Researcher: The target is a methylated-DNA-[protein]-cysteine S-methyltransferase DNA binding domain-containing protein: MEQGTFTDQVYQVVARIPYGRVATYGQIAFFIGAPRSARQVGNALSHTPSFLSLPCHRVVNRLGRTAPGWTEQRRLLEGEGVSFRENGTVDLARSLWRPEE

The starting binder is a nanobody: QVQLQESGGGLVQPGGSLRLSCTASESTRGIVVMGWYRQISGKERELVARIIRIIDRIDYSDSVKGRFTITRDNTKNTVYLQMNSLKRGDTAVYYCNAGLWRRGIESEIWGQGTQVTVSS

This is the structural model for those sequences.
């Protein structure tokens, strides 16, 4: 495993997502200087070792949709106070991580 | 609109040094990544060095590791590229690049480029 790799950078950003906030795959890609690599961010997160205990549930797509097939993701986010719209997507206007403070 | 102003390019002999500067026209609060790319004549633009602000990480391309150093002055909205032990293969146009993120809106910003020429 190469040090300073794309996957390691993705994991480091995901670890910084605050409780009660979400980030998008594209946002993470943009933050690490790889703006066209949102799919690769998704791939890295799908292979996350469980021992890292990363808050992967806090990552959604650009429309605020949770990962397909991960039925618990919404419940985890709602437990953190994240609002969902009626169409089942996260209300990004309210819950998107804004680290520029 | 944020603009990037580069300086410090020029002509230098092999083994010499140059320091490039890139200043953003406004506060860097929304800049999440900033760094330098270069375009060697006849080749595609390539990463030289970048600072990933969110995780406090610096990436260097393999071709410049150990010779180039990127630093950031948070008080001056400026990044620097110290280029030591320059080689003829470092001859290129060097571009400052920044990723601005605000309220979910992404903007990629490029400087005009500054020529670095390594020649005896």
């Amino acid at each position: 495993m190469e040090q300073g790799t794309f996957t390691d950078q993705v994991y480091q950003v995901v670890a910084r997502i605050p409780y009660g906030r979400v980030a998008t795959y594209g946002q993470i890609a943009f933050f690490i200087g790889a703006p066209r690599s949102a799919r690769q961010v998704g791939n890295a997160l799908s292979h996350t070792p469980s021992f890292l205990s990363l808050p992967c549930h806090r990552v959604v797509n650009r429309l605020g949709r949770t990962a397909p097939g991960w039925t618990e993701q919404r419940r985890l986010l709602e437990g953190e106070g994240v609002s969902f719209r009626e169409n089942g997507t996260v209300d990004l206007a309210r819950s998107l991580w804004r680290p520029e403070e | 609109q944020v603009q990037l102003q580069e300086s410090g390019g020029g002509l230098v002999q092999p083994g010499g040094s140059l320091r490039l500067s890139c200043t953003a026209s406004e506060s860097t609060r929304g800049i999440v990544v900033m760094g330098w790319y270069r375009q060697i004549s006849g080749k595609e633009r390539e990463l030289v060095a970048r600072i990933i602000r969110i995780i406090d990480r610096i990436d260097y391309s393999d071709s410049v590791k150990g010779r180039f150093t990127i630093t950031r002055d948070n008080t001056k909205n400026t990044v620097y590229l110290q280029m030591n032990s320059l080689k003829r293969g470092d001859t290129a146009v060097y571009y400052c690049n920044a990723g601005l993120w605000r309220r979910g809106i992404e903007s990629e910003i490029w400087g005009q480029g500054t020529q670095v020429t390594v020649s005896s």

How does it sit?

Modeller: Every structure and outcome here is computed, with no affinity measured. Numbering runs sequentially along each chain, without an antibody scheme. The binder's CDR2 lies along a target helix carrying Asp8, Gln9, Gln12, Val13 and Arg16. CDR1 and CDR3 meet the target's helical Phe30 and Phe31, and CDR3 also reaches its C-terminal loop around Glu100.

Researcher: Binder Gly30, in CDR1, only grazes target Glu100. Is the Gly30 to Ser mutant predicted to bind worse than the start?

Modeller: No, they're comparable, so the start remains the best design so far. Serine also just grazes that glutamate, apparently adding little.

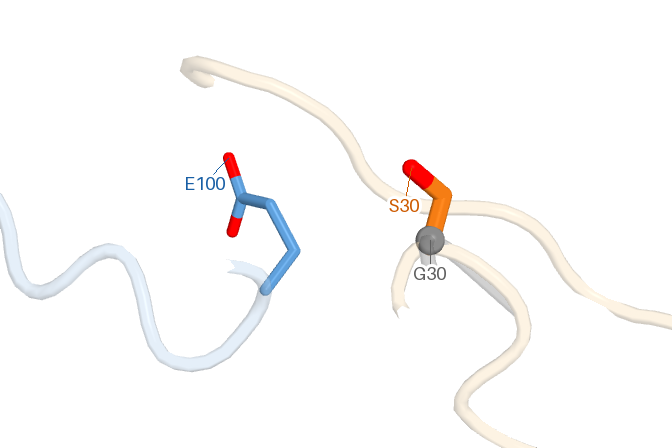
Binder Gly30 to Ser near target Glu100, with the old side chain gray, the new orange and target residues blue. These views use one predicted model apiece and draw its polar contacts as dashes; a bond that most other predictions lack is treated as absent in the text.

Researcher: In CDR2, Ile55 rests against target Gln9, Gln12 and Val13, while Arg57 salt-bridges target Asp8 and hydrogen-bonds Gln12. What's expected of Ile55 to Tyr with Arg57 to Phe?

Modeller: Binding is likely much impaired, and no reliable pose emerges. The rings may crowd the helix, and phenylalanine cannot make arginine's polar bonds, but either mutation could be responsible.

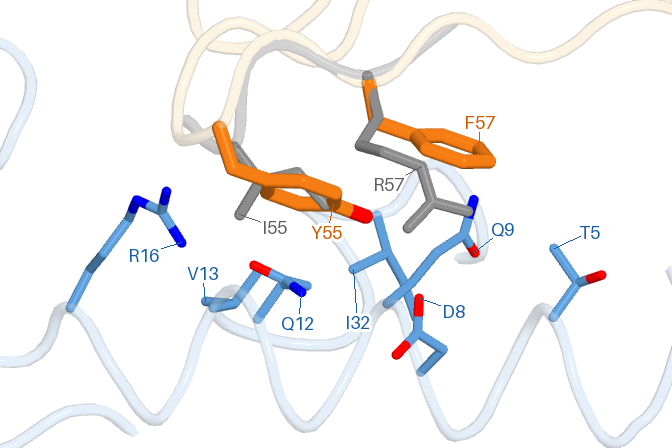
Binder Ile55 to Tyr and Arg57 to Phe beside target Asp8, Gln9, Gln12 and Val13.

Researcher: Binder Gly30 sits near target Glu100, and CDR3's Glu108 salt-bridges target Arg36. Do Gly30 to Asp and Glu108 to Arg increase predicted binding, decrease it or leave it unchanged?

Modeller: They decrease it sharply, leaving the placement uncertain. Each would put like charges together, so repulsion is plausible at either site.

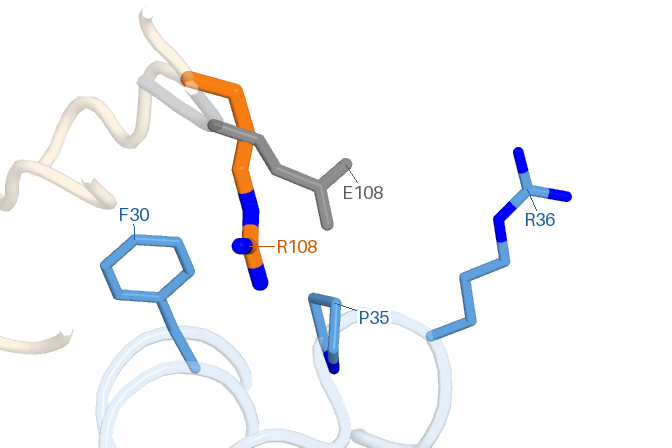
Binder Glu108 to Arg with target Phe30, Pro35 and Arg36.

Researcher: CDR3's Ser107 brushes target Phe30. Would Ser107 to Ile hurt binding?

Modeller: Yes, it's predicted to hurt badly. Isoleucine still only brushes that ring. Elsewhere, binder Arg103 leaves target Arg98 and binder Ile52 reaches target Gln9. These shifts don't explain so large a drop.

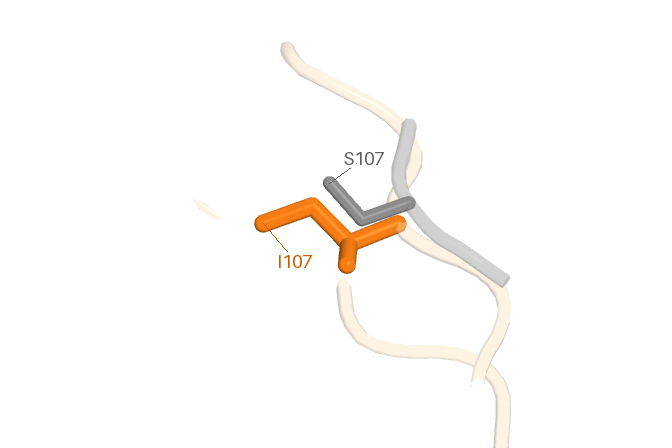
Binder Ser107 to Ile, with no target residue close enough to draw.

Researcher: CDR2's Asp56 has slight contact with target Arg16. Is Asp56 to Phe a gain, a loss or neutral?

Modeller: A predicted loss. The ring does lie against Arg16, but perhaps that doesn't repay removing a negative charge near the arginine.

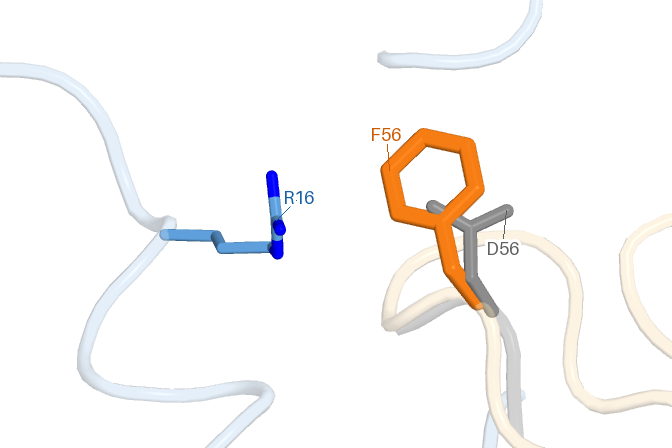
Binder Asp56 to Phe beside target Arg16.

Researcher: CDR1's Arg29 skims target Glu100 and Glu101, and CDR3's Trp101 leans on target Gln27, Phe30 and Phe31. How would binding shift with Arg29 to Lys and Trp101 to Glu?

Modeller: It would probably not shift, so the start stays. The lysine makes no lasting contact. The new glutamate keeps target Phe31 but sits near the like-charged target Glu100. Tryptophan seems dispensable, at least in this pairing.

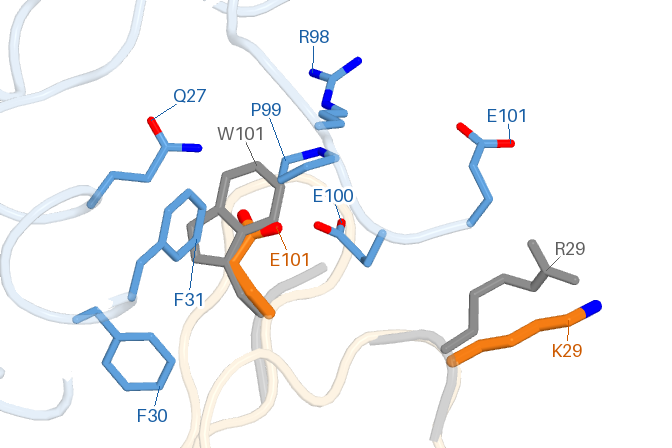
Binder Trp101 to Glu and Arg29 to Lys near target Phe31, Glu100 and Glu101.

Researcher: CDR1's Val32 nestles against target Phe30 and Phe31. Is the Val32 to Phe mutant a worse binder?

Modeller: Yes, far worse in the prediction. The ring keeps target Phe31 but trades Phe30 for Pro99 and Glu100, and binder Arg57 loses its hydrogen bond to target Gln12. It may be too bulky, nudging the whole binder.

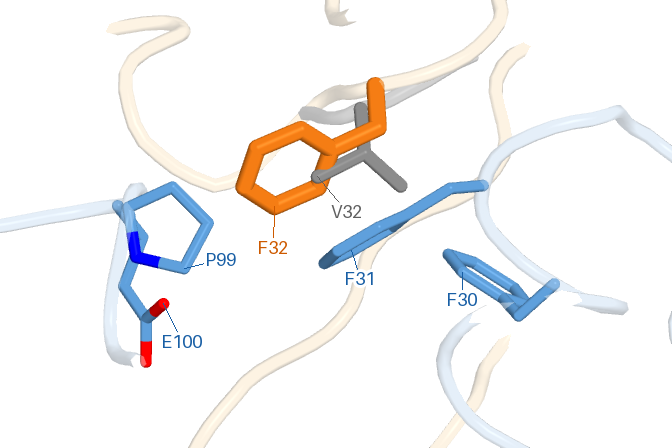
Binder Val32 to Phe among target Phe30, Phe31, Pro99 and Glu100.

Researcher: Binder Arg29 lies near target Glu100 and Glu101, and CDR3's Leu100 grazes target Phe30. What's the expected outcome of Arg29 to Ile with Leu100 to Phe?

Modeller: Likely severely impaired binding, with no trustworthy pose. Losing a positive charge near the acidic tail could matter, as could extra bulk in CDR3; the effects aren't separable.

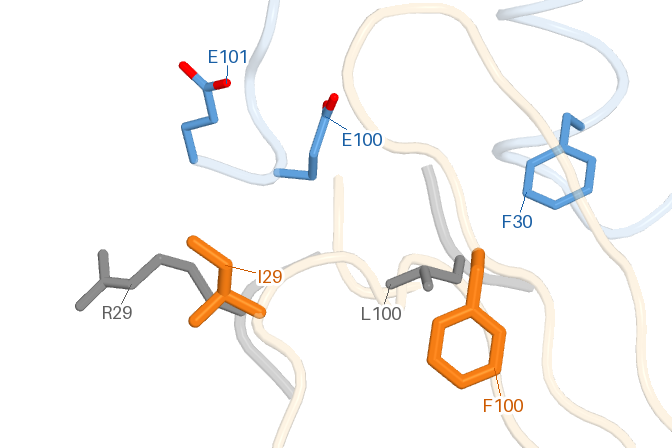
Binder Arg29 to Ile and Leu100 to Phe with target Phe30, Glu100 and Glu101.

Researcher: Binder Gly30 grazes target Glu100, and CDR1's Val33 touches target Gly33. CDR2's Ile54 contacts target Phe31, Trp97 and Pro99, its backbone hydrogen-bonding Arg16. How would you classify Gly30 to Asn, Val33 to Tyr and Ile54 to Tyr together?

Modeller: Predicted binding is unchanged, and the start stays. Asparagine remains peripheral. Binder Tyr33 adds target Phe30, while binder Tyr54 keeps the backbone bond but loses target Trp97. Binder Arg57 loses its bonds to target Asp8 and Gln12, so gains and losses may cancel.

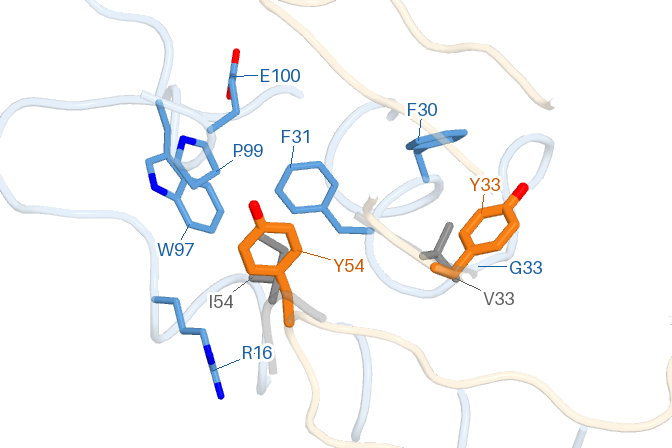
Binder Ile54 to Tyr and Val33 to Tyr with target Arg16, Phe30, Phe31 and Gly33.

Researcher: In CDR3, Leu100 grazes target Phe30, Arg102 grazes target Glu100, and Glu106 rests on target Phe30. Would Leu100 to Tyr, Arg102 to Tyr and Glu106 to Val hurt?

Modeller: Yes, they're predicted to hurt greatly, and the pose becomes unreliable. Together they might reshape CDR3, but none can be singled out.

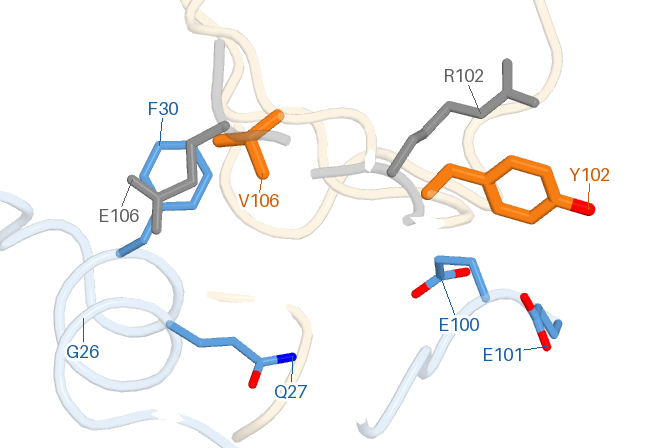
Binder Glu106 to Val and Arg102 to Tyr near target Gln27, Phe30 and Glu100.

Researcher: Binder Ile55 covers target Gln9, Gln12 and Val13, and binder Arg102 borders target Glu100. Is Ile55 to Asp with Arg102 to His a gain, a loss or neutral?

Modeller: A large predicted loss, without a dependable pose. Burying aspartate against target Val13 could be costly, though the histidine may contribute. Both mutants replacing Ile55 fare badly, but neither isolates it.

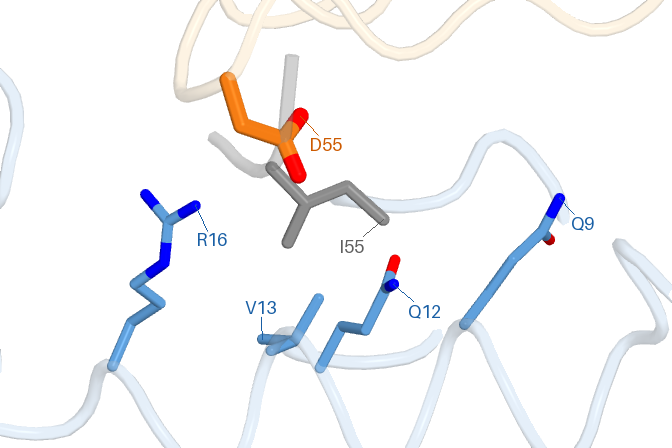
Binder Ile55 to Asp, laid onto the earlier design's pose, against target Gln9, Gln12, Val13 and Arg16.

Researcher: CDR2's Asp59 hydrogen-bonds target Gln9, and CDR3's Gly99 hardly reaches target Phe30. How would binding shift with Asp59 to Glu and Gly99 to Lys?

Modeller: It would probably strengthen, making this the best design so far. Glutamate keeps the hydrogen bond, and lysine stretches across target Phe30, Gly33 and Pro35, while binder Val33 loses target Gly33. Lysine's long hydrocarbon stem may fill unused space, though the credit belongs to the pair.

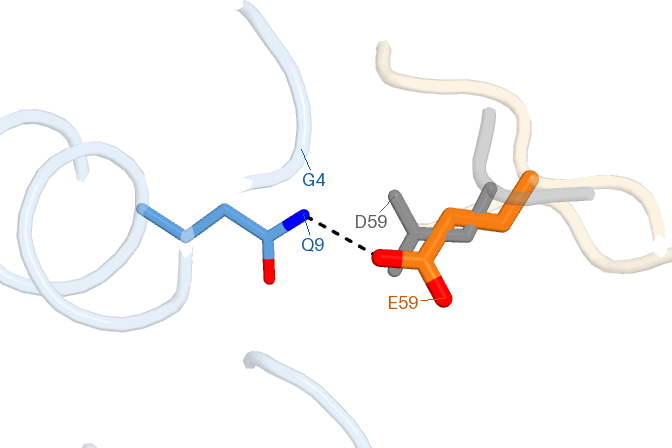
Binder Asp59 to Glu with target Gly4 and Gln9.

Researcher: In that design, binder Trp101 touches target Gln27, Phe30, Phe31, Leu96, Arg98, Pro99 and Glu100. Is the Trp101 to Phe mutant worse at binding?

Modeller: No, it's predicted to be better, and becomes the best design so far. Phenylalanine keeps target Gln27, Phe31, Arg98 and Pro99, and binder Arg103 no longer sits near the like-charged target Arg98. The smaller ring may fit more comfortably despite touching less.

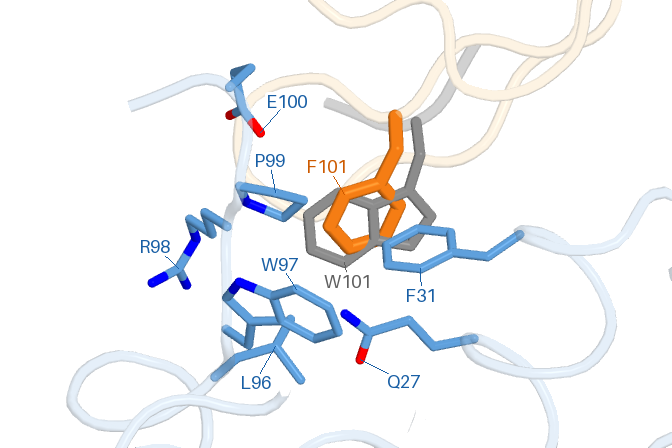
Binder Trp101 to Phe among target Gln27, Phe31, Arg98 and Pro99.

Researcher: In CDR1, Gly30 grazes target Glu100 and Met34 has no lasting target contact. CDR2's Arg50 touches target Gly33 and hydrogen-bonds the backbone there and at Ile32. What do you expect from Gly30 to Ser, Met34 to Val and Arg50 to Ile?

Modeller: Likely improved binding, so all three enter the best design so far. Serine stays peripheral, valine stays off the target, and isoleucine only skims target Ile32 and Gly33. Binder Glu59 now also lies against target Gln9. Serine alone was neutral earlier, hinting at the other mutations, but the contacts don't clearly explain the gain.

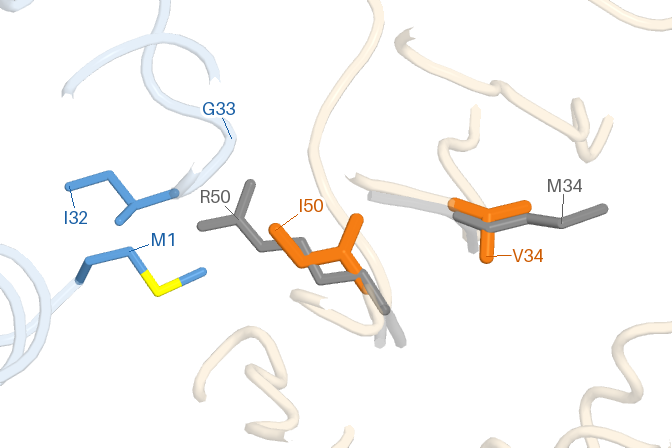
Binder Arg50 to Ile and Met34 to Val with target Met1, Ile32 and Gly33.

Researcher: CDR3's Arg103 makes a backbone hydrogen bond to target Glu100. Does Arg103 to Asp increase binding, decrease it or leave it unchanged?

Modeller: It's unchanged in the prediction, so arginine stays. Aspartate sits near the like-charged target Glu100 and Glu101, yet the bond survives, presumably because it doesn't depend on the binder's side chain.

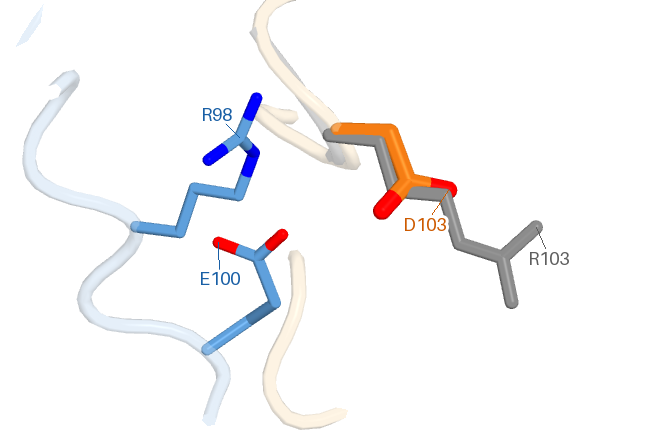
Binder Arg103 to Asp near target Arg98 and Glu100.

Researcher: Binder Ser30 brushes target Glu100, CDR2's Ile52 contacts target Ile32, and binder Glu59 rests on and hydrogen-bonds target Gln9. Would Ser30 to Gly, Ile52 to Ser and Glu59 to Asp hurt?

Modeller: Yes, they're predicted to hurt. Glycine gains a backbone hydrogen bond to target Glu100, and serine bonds to target Phe31's backbone. But the contact with target Ile32 goes, aspartate scarcely reaches target Gln9, and binder Arg57 loses its bond to target Gln12. The new bonds may not make up for that looser fit.

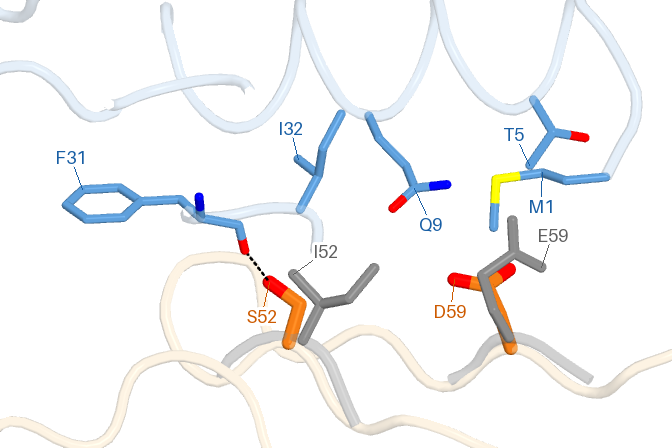
Binder Glu59 to Asp and Ile52 to Ser with target Thr5, Gln9, Phe31 and Ile32.

Researcher: Binder Val33 now meets target Phe31 and Gly33, and binder Phe101 meets target Gln27, Phe31 and Pro99. Is Val33 to Pro with Phe101 to Thr a gain, a loss or neutral?

Modeller: A large predicted loss. Proline keeps valine's contacts, but threonine only grazes target Phe30 and Glu100, and binder Arg103's backbone bond disappears. Threonine may be too short to reach target Phe31, which even glutamate touched, or proline may distort CDR1.

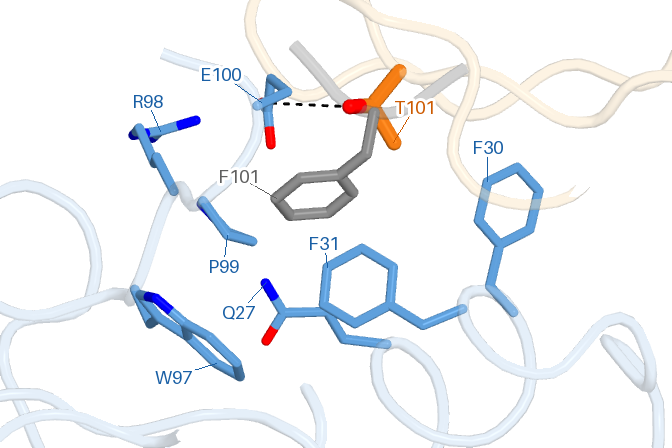
Binder Phe101 to Thr with target Gln27, Phe30, Phe31, Pro99 and Glu100.

Researcher: Binder Arg102 lightly touches target Glu100. How would binding shift with Arg102 to Gly?

Modeller: It would probably not shift, so arginine stays. Glycine keeps the faint contact, suggesting that side chain contributes little.

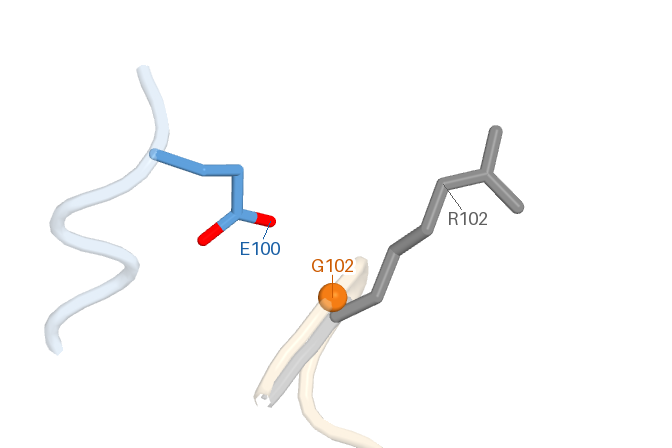
Binder Arg102 to Gly beside target Glu100.

Researcher: Which design is best overall?

Modeller: The one carrying Gly30 to Ser, Met34 to Val, Arg50 to Ile, Asp59 to Glu, Gly99 to Lys and Trp101 to Phe. It is predicted to bind far better than the start, with a confidently modelled interface. Its sequence is: QVQLQESGGGLVQPGGSLRLSCTASESTRSIVVVGWYRQISGKERELVAIIIRIIDRIEYSDSVKGRFTITRDNTKNTVYLQMNSLKRGDTAVYYCNAKLFRRGIESEIWGQGTQVTVSS

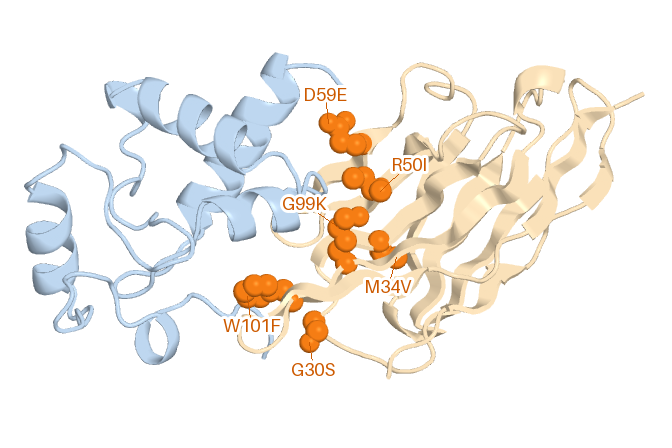
The final complex, with the target pale blue, the binder pale orange and side chains that differ from the start as orange spheres.

Researcher: What does this target want from a binder?

Modeller: The predictions favor well-sized nonpolar cover around the target's Phe30, Phe31 and Ile32. On the binder, that means a small valine at 32, isoleucines at 52 and 54, and phenylalanine over tryptophan at 101. A long lysine at 99 reaches toward target Pro35.

Along the target's first helix, they favor binder Ile55 against Val13 and binder Glu59 reaching Gln9, although that evidence comes from combined mutations. Binder Arg57 pairs with target Asp8, and backbone hydrogen bonds join binder 54 to target Arg16 and binder 103 to target Glu100. Binder positions 30, 102 and 103 tolerate some variation.

Avoid phenylalanine at binder 32 or 56 and isoleucine at 107, each predicted to weaken binding on its own. Be wary, too, of rings at binder 100, replacing Ile55, or reversing Glu108's charge, which fare badly in combinations.